# Reshaping a nanobody interface on a STAS domain

The target was a STAS domain-containing protein from an unclassified Picosynechococcus.

Target sequence: MDINQQAVILRPNYTLVAPNLDGFWRSLHRAINDELSQEILVDLQQVEFIDSAAAVVLSQGTKLAEAHGKRLGCCGINSQVRMVLELTQMEQFVRIFENEAEFFTQTSQLFAA

Starting nanobody: QVQLQESGGGLVQAGGSLRLSCAASGSTEGINTMGWYRQAPGKQRELVAAITSGGSTNYANSVKGRFTISRDNAANTVYLQMNSLKPEDTAVYYCNVRKRLTPVIERAYWGQGTQVTVSS

The two are predicted to dock like this:
């Protein structure tokens, strides 16, 4: 296996809302452009709230990762975060996993037989 | 950059034992969690065991009581002692290491894998 199949994990420990989305987006964009990583995980277990702008940023990040041939997923979402993703219809564009282990368990490209 | 070197795999009879090792080298500052995943042909990769730098451990239910994870923090090396091996344990075992880059960003590094084959 190639070292280029590594992953970056973002674990924001703050509410994802419009005032702080520039910083989050820059971190996400940098992770997507990281030459060593083919997978990006946004672990939202410490995130109690998101707004609709954050849901759009997650969808945009997913699309950008796919354009770079990379897999991006989110995990650890609570019911509020899930509801915002559903109400904005972003759940169909954002890949959601229960937790980090599930995300890496389903990395079939990295470990395909 | 972190480089991982796995060793210790091989062919063993059911009921036997193997000890896997994974040494991390390069830019090892910030390494916290080290562990093992495994993948059998045609199956999804699964977590086997993990250990933090503080010594907290986590095991898959299928290996509890048979496998023991340990680490040498000074050597940045993680070990998996596998006892009472079963044919179902046959898989490629991958070392996984987590390095903290910032308070909120980690990088996960994967080894190349070492084959474990348990014959009946």
């Amino acid at each position: 296996m190639d070292i280029n199949q590594q992953a970056v994990i973002l674990r924001p420990n703050y509410t994802l809302v419009a005032p702080n989305l520039d910083g989050f987006w820059r971190s996400l964009h940098r992770a997507i452009n990281d030459e060593l990583s083919q997978e990006i995980l946004v672990d939202l277990q410490q995130v109690e709230f998101i707004d609709s702008a954050a849901a759009v940023v997650l969808s945009q990040g997913t699309k950008l990762a796919e354009a770079h041939g990379k897999r991006l997923g989110c995990c650890g979402i609570n019911s509020q975060v899930r509801m915002v993703l559903e109400l904005t219809q972003m759940e169909q564009f954002v890949r959601i996993f229960e937790n980090e282990a599930e995300f890496f368990t389903q990395t079939s490209q990295l470990f395909a037989a | 950059q972190v480089q991982l070197q796995e060793s210790g795999g091989g062919l063993v009879q059911a009921g036997g034992s193997l000890r896997l090792s994974c040494a991390a080298s390069g830019s090892t500052e910030g390494i916290n969690t080290m562990g093992w995943y495994r993948q059998a042909p045609g199956k999804q990769r699964e977590l086997v065991a993990a250990i933090t730098s503080g010594g907290s451990t986590n095991y898959a239910n299928s290996v509890k009581g048979r496998f023991t994870i340990s680490r040498d923090n000074a050597a940045n090396t993680v070990y998996l002692q596998m006892n009472s091996l079963k044919p179902e344990d046959t898989a490629v075992y991958y070392c996984n290491v987590r390095k903290r880059l910032t308070p909120v960003i980690e990088r996960a590094y994967w080894g190349q894998g070492t084959q474990v084959t348990v014959s009946s």

The structures and binding effects described here, however plausible, were computed rather than measured. Numbering runs sequentially along each chain and follows no antibody scheme.

The nanobody laid its CDR3 along a target strand, with Val104, Glu106 and Ala108 making backbone hydrogen bonds to target Arg11, Ile9 and Ala7, respectively. Salt bridges flanked this pairing, while framework residues Tyr37 and Trp110 rested against the target's helical Phe104.

## 1. Arg98Phe/Glu106Met

Binder Arg98 touched target Ile9 and Phe104 and paired with Glu100, while binder Glu106 paired with target Arg11. The double mutation was predicted to weaken binding. No reliable pose emerged, but removing both salt bridges may have cost more than the hydrophobic replacements returned.

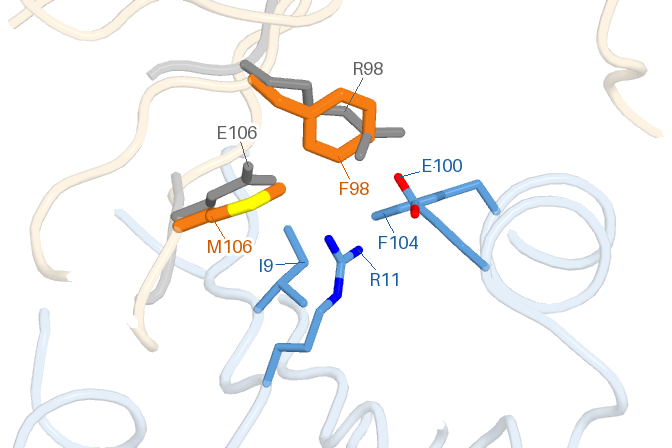
Arg98Phe/Glu106Met near target Ile9, Arg11 and Glu100, with old side chains gray, new ones orange and target residues blue. Each close-up shows one of several predicted models, with close polar atoms joined by dashes; the text goes by what most predictions agree on, which may be fewer bonds.

## 2. Ala108Gly/Tyr109Leu

Binder Ala108 bonded to the backbone of target Ala7, and binder Tyr109 lay against target Gln6. In the model, replacing both seemed unfavorable to binding. The mutant could not be placed with confidence; glycine may have loosened the paired strand.

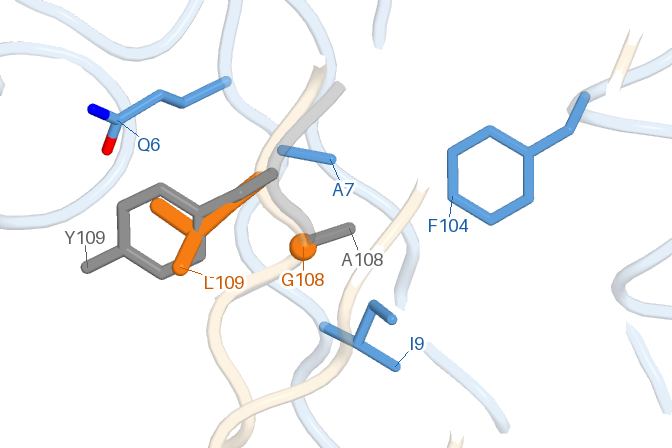
Ala108Gly/Tyr109Leu beside target Gln6, Ala7 and Phe104.

## 3. Arg98Gly/Ile105Arg/Glu106Asn

Binder Arg98 and Glu106 supplied salt bridges, whereas Ile105 only grazed the surface around target Leu10. This mutant was predicted to bind far more loosely. Its pose was uncertain, though it had lost both bridging charges and put an arginine beside a largely nonpolar patch.

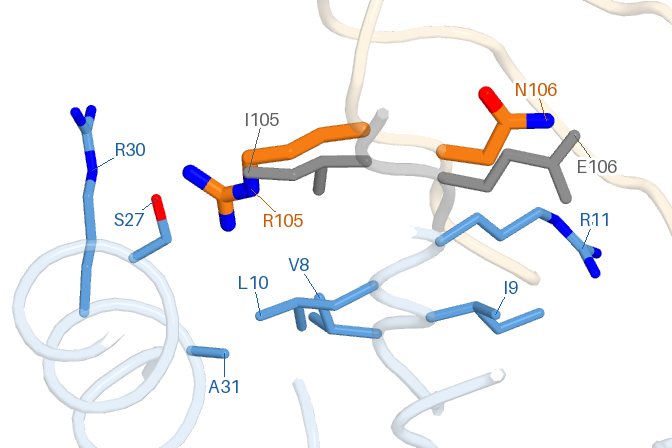
Ile105Arg/Glu106Asn overlaid on the earlier pose, near target Leu10, Arg11 and Arg30.

## 4. Ala108Gln/Tyr109Leu

These mutations again replaced the residues facing target Ala7 and Gln6. Judged against the starting design, they greatly diminished predicted binding. There was no dependable pose, but mutant 2 shared Leu109, suggesting that glutamine suited position 108 less than glycine did.

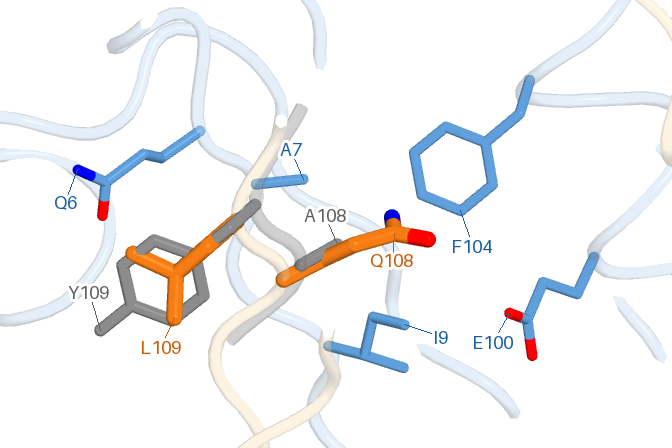
Ala108Gln/Tyr109Leu beside target Gln6, Ala7 and Glu100.

## 5. Val104Trp/Glu106Trp/Arg107His

Binder Val104 touched target Arg11 and Pro12, Glu106 paired with target Arg11, and Arg107 engaged target Asp34 and Ser37. The calculations predicted weaker binding. With no settled pose, bulky rings and forfeited salt bridges were only possible explanations.

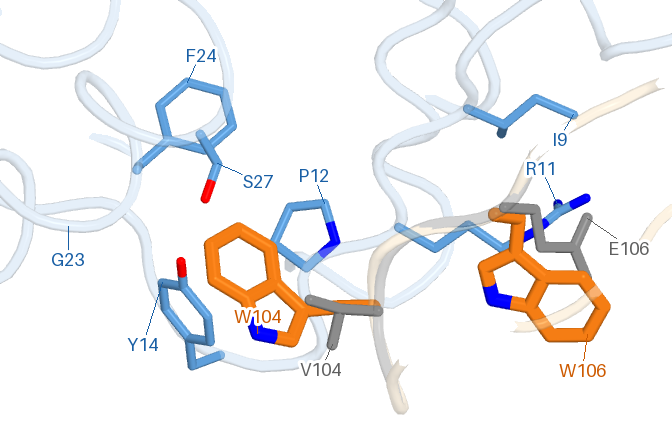
Val104Trp/Glu106Trp near target Ile9, Arg11 and Pro12.

## 6. Val104Thr/Glu106Asp/Ala108Leu

All three original residues paired with the target strand through their backbones. Their replacement appeared favorable to modelled binding, and this became the best design so far.

The backbone bonds survived, Asp106 kept the bridge to target Arg11, and Leu108 reached target Ala7, Ile9 and Phe104. Binder Ile105 settled onto target Leu10, and Trp110 gained a backbone bond to target Gln5. Fuller packing probably helped, although no single mutation could be credited.

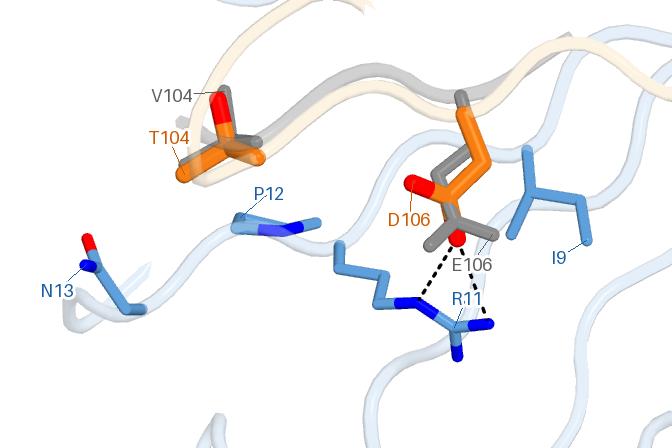
Val104Thr/Glu106Asp beside target Ile9, Arg11 and Pro12.

## 7. Ser56Arg/Arg98Ile

Ser56, in CDR2, had no stable target contact; binder Arg98 bridged to target Glu100 but sat near the positive target Arg11. The mutant was predicted to bind much more tightly, and both mutations were carried forward.

Ile98 packed against target Ile9, and Asp106 added packing against target Arg11. Trading charge repulsion for a nonpolar contact was the likely benefit. Arg56 made no lasting contact, but its contribution was never separated.

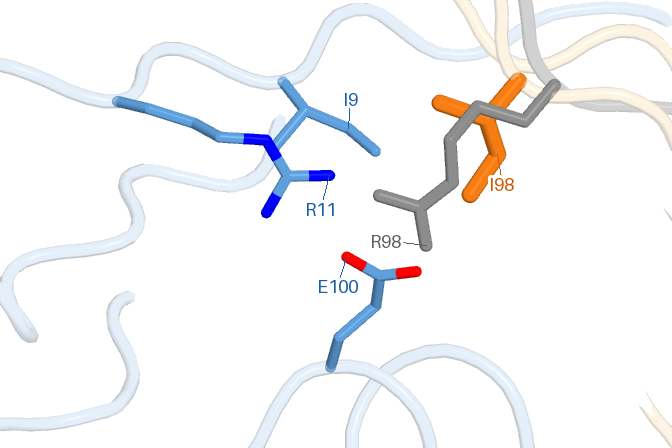
Arg98Ile among target Ile9, Arg11 and Glu100.

## 8. Ile98Arg/Thr104Tyr/Tyr109Ser

Binder Ile98 touched target Ile9, Thr104 touched target Arg11 and Pro12, and Tyr109 touched target Gln6. Against the best design so far, predicted binding diminished. Tyr104 reached target Asn13 and Tyr14, apparently too little to offset the renewed repulsion at Arg98 and the scant contact made by Ser109.

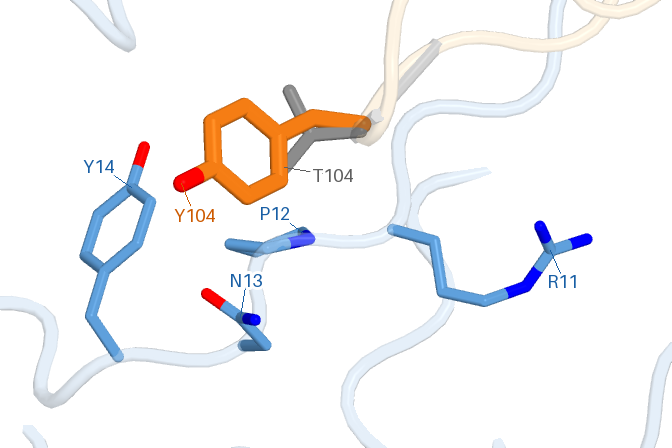
Thr104Tyr near target Arg11, Asn13 and Tyr14.

## 9. Thr104Asn/Ile105Leu/Leu108Tyr

The outgoing residues rested on target Arg11, Leu10 and Phe104, respectively. Their replacement was predicted to weaken binding sharply. Yet backbone pairing persisted and Tyr108 hydrogen-bonded to target Glu100, so the contacts explained little. Binder Arg100 now lay near target Arg11, a possible penalty.

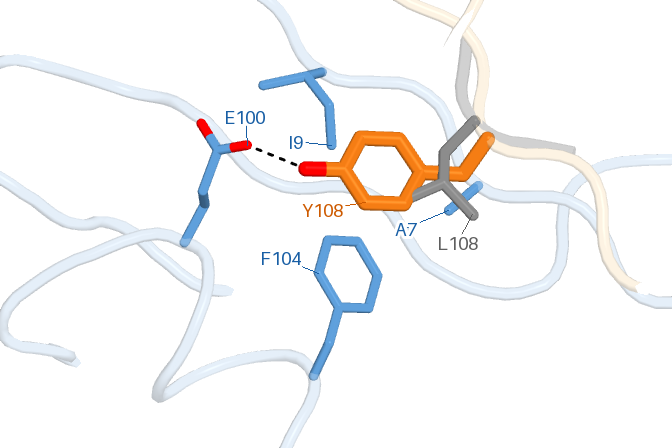
Leu108Tyr among target Ile9, Glu100 and Phe104.

## 10. Ile98Arg/Asp106Glu/Leu108Ala

These reversions replaced residues contacting target Ile9, Arg11 and Phe104. Together they seemed strongly unfavorable to computed binding. Glu106 retained its salt bridge, but Ala108 lost the packing and Arg98 again approached target Arg11. As in mutant 8, regaining the bridge to target Glu100 apparently could not compensate.

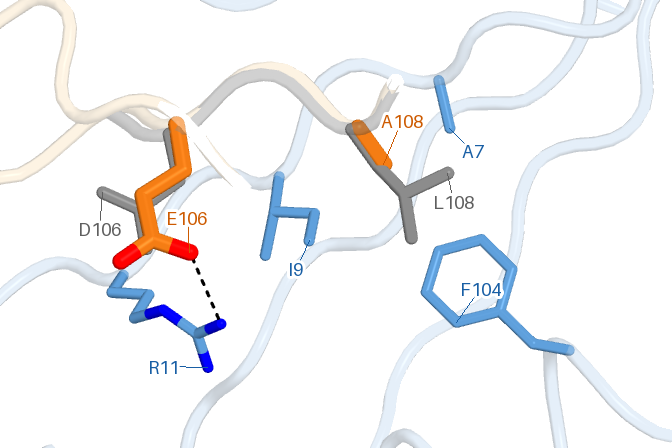
Asp106Glu/Leu108Ala beside target Ala7, Arg11 and Phe104.

## 11. Ile105Phe/Tyr109Ser

Binder Ile105 lay on target Leu10, and Tyr109 on target Gln6. The mutant was expected to bind about as well as the best design so far and was not kept. Phe105 spread across target Val8, Leu10, Arg30 and Ala31, perhaps balancing the contact surrendered at position 109.

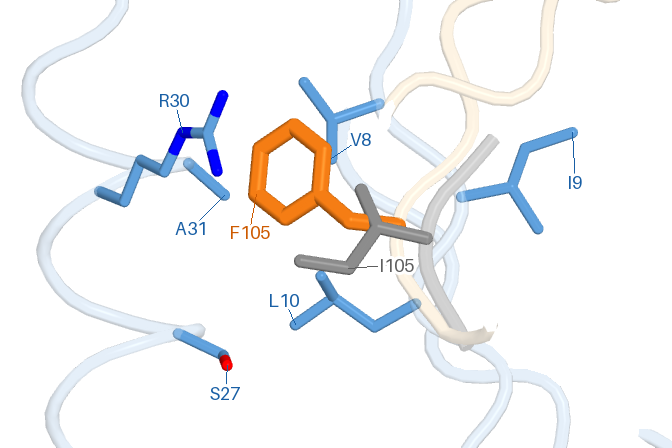
Ile105Phe near target Val8, Leu10, Arg30 and Ala31.

## 12. Asp106Leu/Arg107Ser/Tyr109Val

Binder Asp106 and Arg107 bridged to target Arg11 and Asp34, while Tyr109 touched target Gln6. Compared with the best design so far, predicted binding fell steeply. The pose changed, with Leu106 pairing to target Ala7 instead of Ile9. The salt bridges may therefore have helped hold the strand in register.

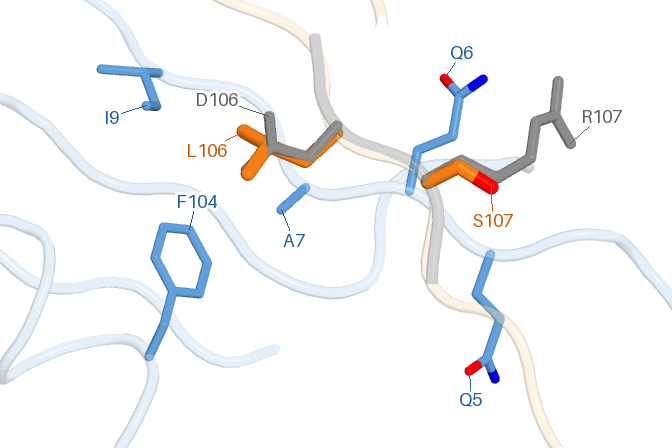
Asp106Leu/Arg107Ser near target Gln5, Ala7 and Ile9, with the old binder overlaid on the new pose.

## 13. Ile98Thr/Ile105Leu

The two isoleucines contacted target Ile9 and Leu10, respectively. Changing them was predicted to weaken binding. Leu105 preserved its contact, but Thr98 lost target Ile9, and binder Arg100 approached target Arg11. A smaller, polar residue probably served position 98 less well, although Leu105 could have contributed.

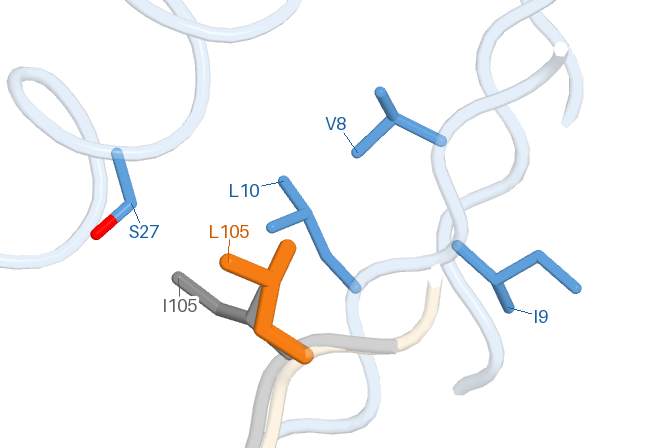
Ile105Leu beside target Val8, Leu10 and Ser27.

## 14. Ile105Tyr/Leu108Lys

Binder Ile105 and Leu108 leaned on target Leu10 and Phe104. The mutations seemed inconsequential for predicted binding and were not retained. Tyr105 hydrogen-bonded to the backbone of target Ala31, and Lys108 bridged to target Glu100. The cost of desolvating these groups, and Arg107's lost bond to target Ser37, may have cancelled the gains.

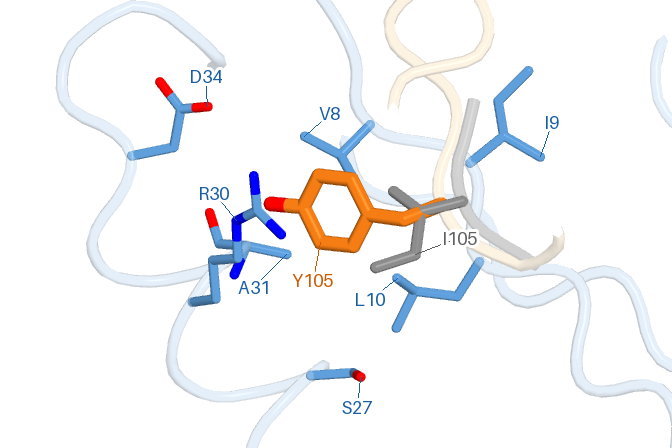
Ile105Tyr near target Leu10, Arg30 and Ala31.

## 15. Arg107Pro/Leu108Tyr/Tyr109Arg

Binder Arg107 engaged target Gln6, Asp34 and Ser37; the next two residues touched target Phe104 and Gln6. This mutant was modelled as binding far more loosely. No trustworthy pose resulted, but proline would remove a salt bridge and could distort the strand.

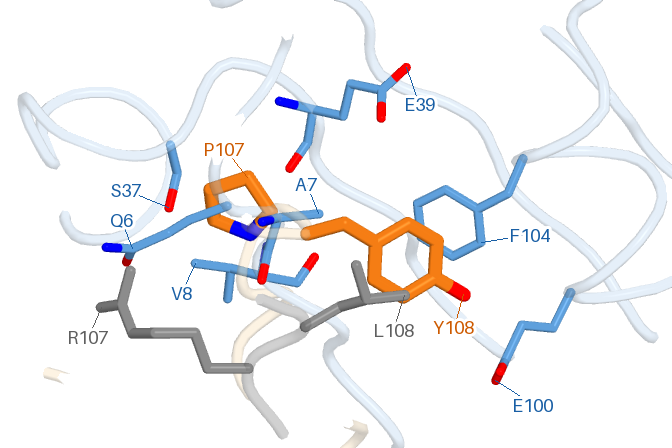
Arg107Pro/Leu108Tyr overlaid on the earlier pose, near target Gln6, Ser37 and Phe104.

## 16. Pro103Glu/Ile105Val/Leu108Ala

Binder Pro103 had no persistent contact, while Ile105 and Leu108 touched target Leu10 and Phe104. Judged against the best design so far, the mutations improved predicted binding, and all three were carried forward.

Glu103 hydrogen-bonded to target Asn13, and the smaller Val105 and Ala108 kept their predecessors' partners. Framework Arg45 gained a backbone-to-backbone bond with target Thr105. The added hydrogen bonds plausibly helped, though their effects were not isolated.

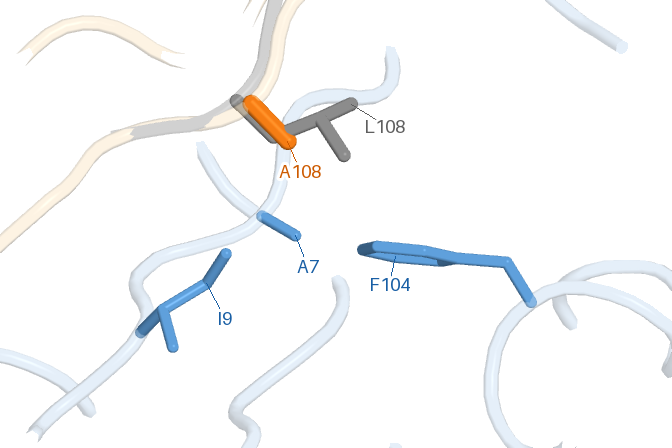
Leu108Ala beside target Ala7, Ile9 and Phe104.

## 17. Thr104Val/Val105Phe/Tyr109Glu

Binder Thr104 contacted target Arg11 and Pro12, Val105 touched target Leu10, and Tyr109 touched target Gln6. Binding was predicted to weaken greatly. Phe105 packed broadly, but Val104 no longer rested on target Arg11 and Pro12, and hydrogen bonds to target Thr105 and Ser37 disappeared. These losses may explain only part of the drop.

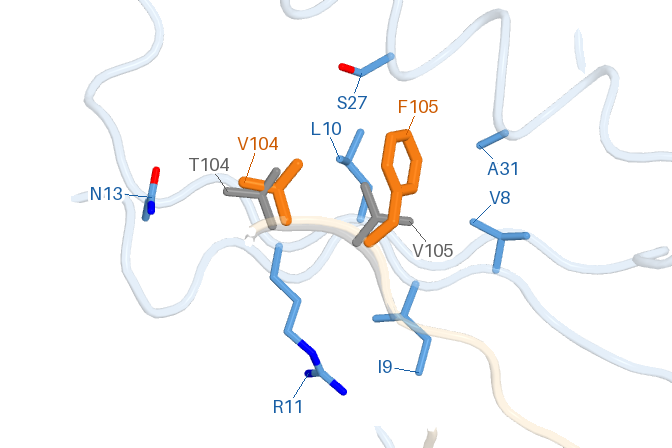
Thr104Val/Val105Phe near target Leu10, Arg11 and Ala31.

## 18. Asp106Pro/Ala108Glu/Tyr109Phe

Binder Asp106 bonded to target Ile9 and Arg11, Ala108 contacted target Ala7 and Phe104, and Tyr109 touched target Gln6. The combination appeared highly unfavorable to predicted binding. Its pose was unresolved, but proline lacks both the charge and the backbone NH of aspartate, and Glu108 might repel target Glu100.

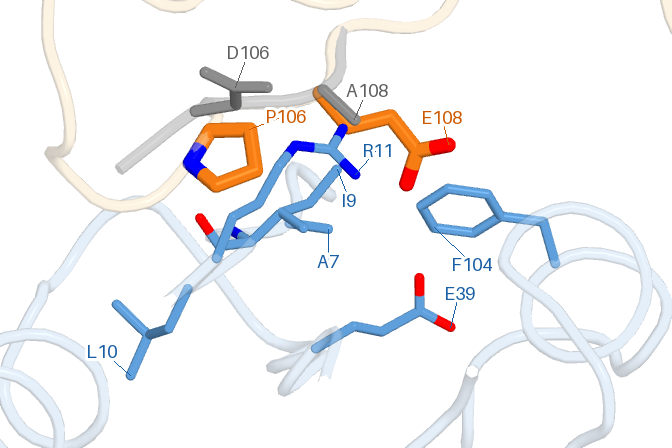
Asp106Pro/Ala108Glu overlaid on the earlier pose, near target Ala7, Ile9 and Arg11.

## The final design and what this target wants

Mutant 16 was the best overall, with a confidently modelled interface and far better predicted binding than the start. It carried Ser56Arg/Arg98Ile/Pro103Glu/Val104Thr/Ile105Val/Glu106Asp, position 108 having returned to alanine.

Final sequence: QVQLQESGGGLVQAGGSLRLSCAASGSTEGINTMGWYRQAPGKQRELVAAITSGGRTNYANSVKGRFTISRDNAANTVYLQMNSLKPEDTAVYYCNVIKRLTETVDRAYWGQGTQVTVSS

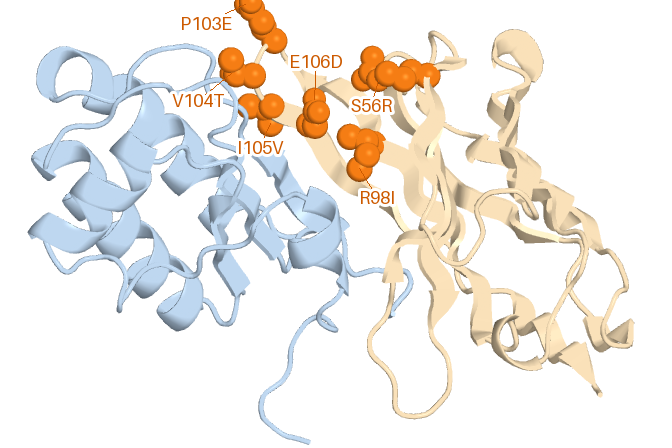
The final complex, with the target pale blue, the binder pale orange and side chains that differ from the start as orange spheres.

The predictions favor a CDR3 that pairs with the target strand through binder positions 104, 106 and 108, while framework aromatics cover target Phe104. They favor an acid at binder 106 for target Arg11, arginine at 107 for target Asp34, and isoleucine at 98 against target Ile9. Glutamate at 103 and threonine at 104 fit well, although each arrived with other mutations.

Modest nonpolar side chains appear sufficient at binder 105 and 108, facing target Leu10 and Phe104. Aromatics at 105 and lysine at 108 could be tolerated but brought no net gain, and no mutant lacking Tyr109 improved. The predictions argue against proline within the paired strand, losing the salt bridges at 106 and 107, tyrosine, glutamine or glutamate at 108, and positive charge beside target Arg11.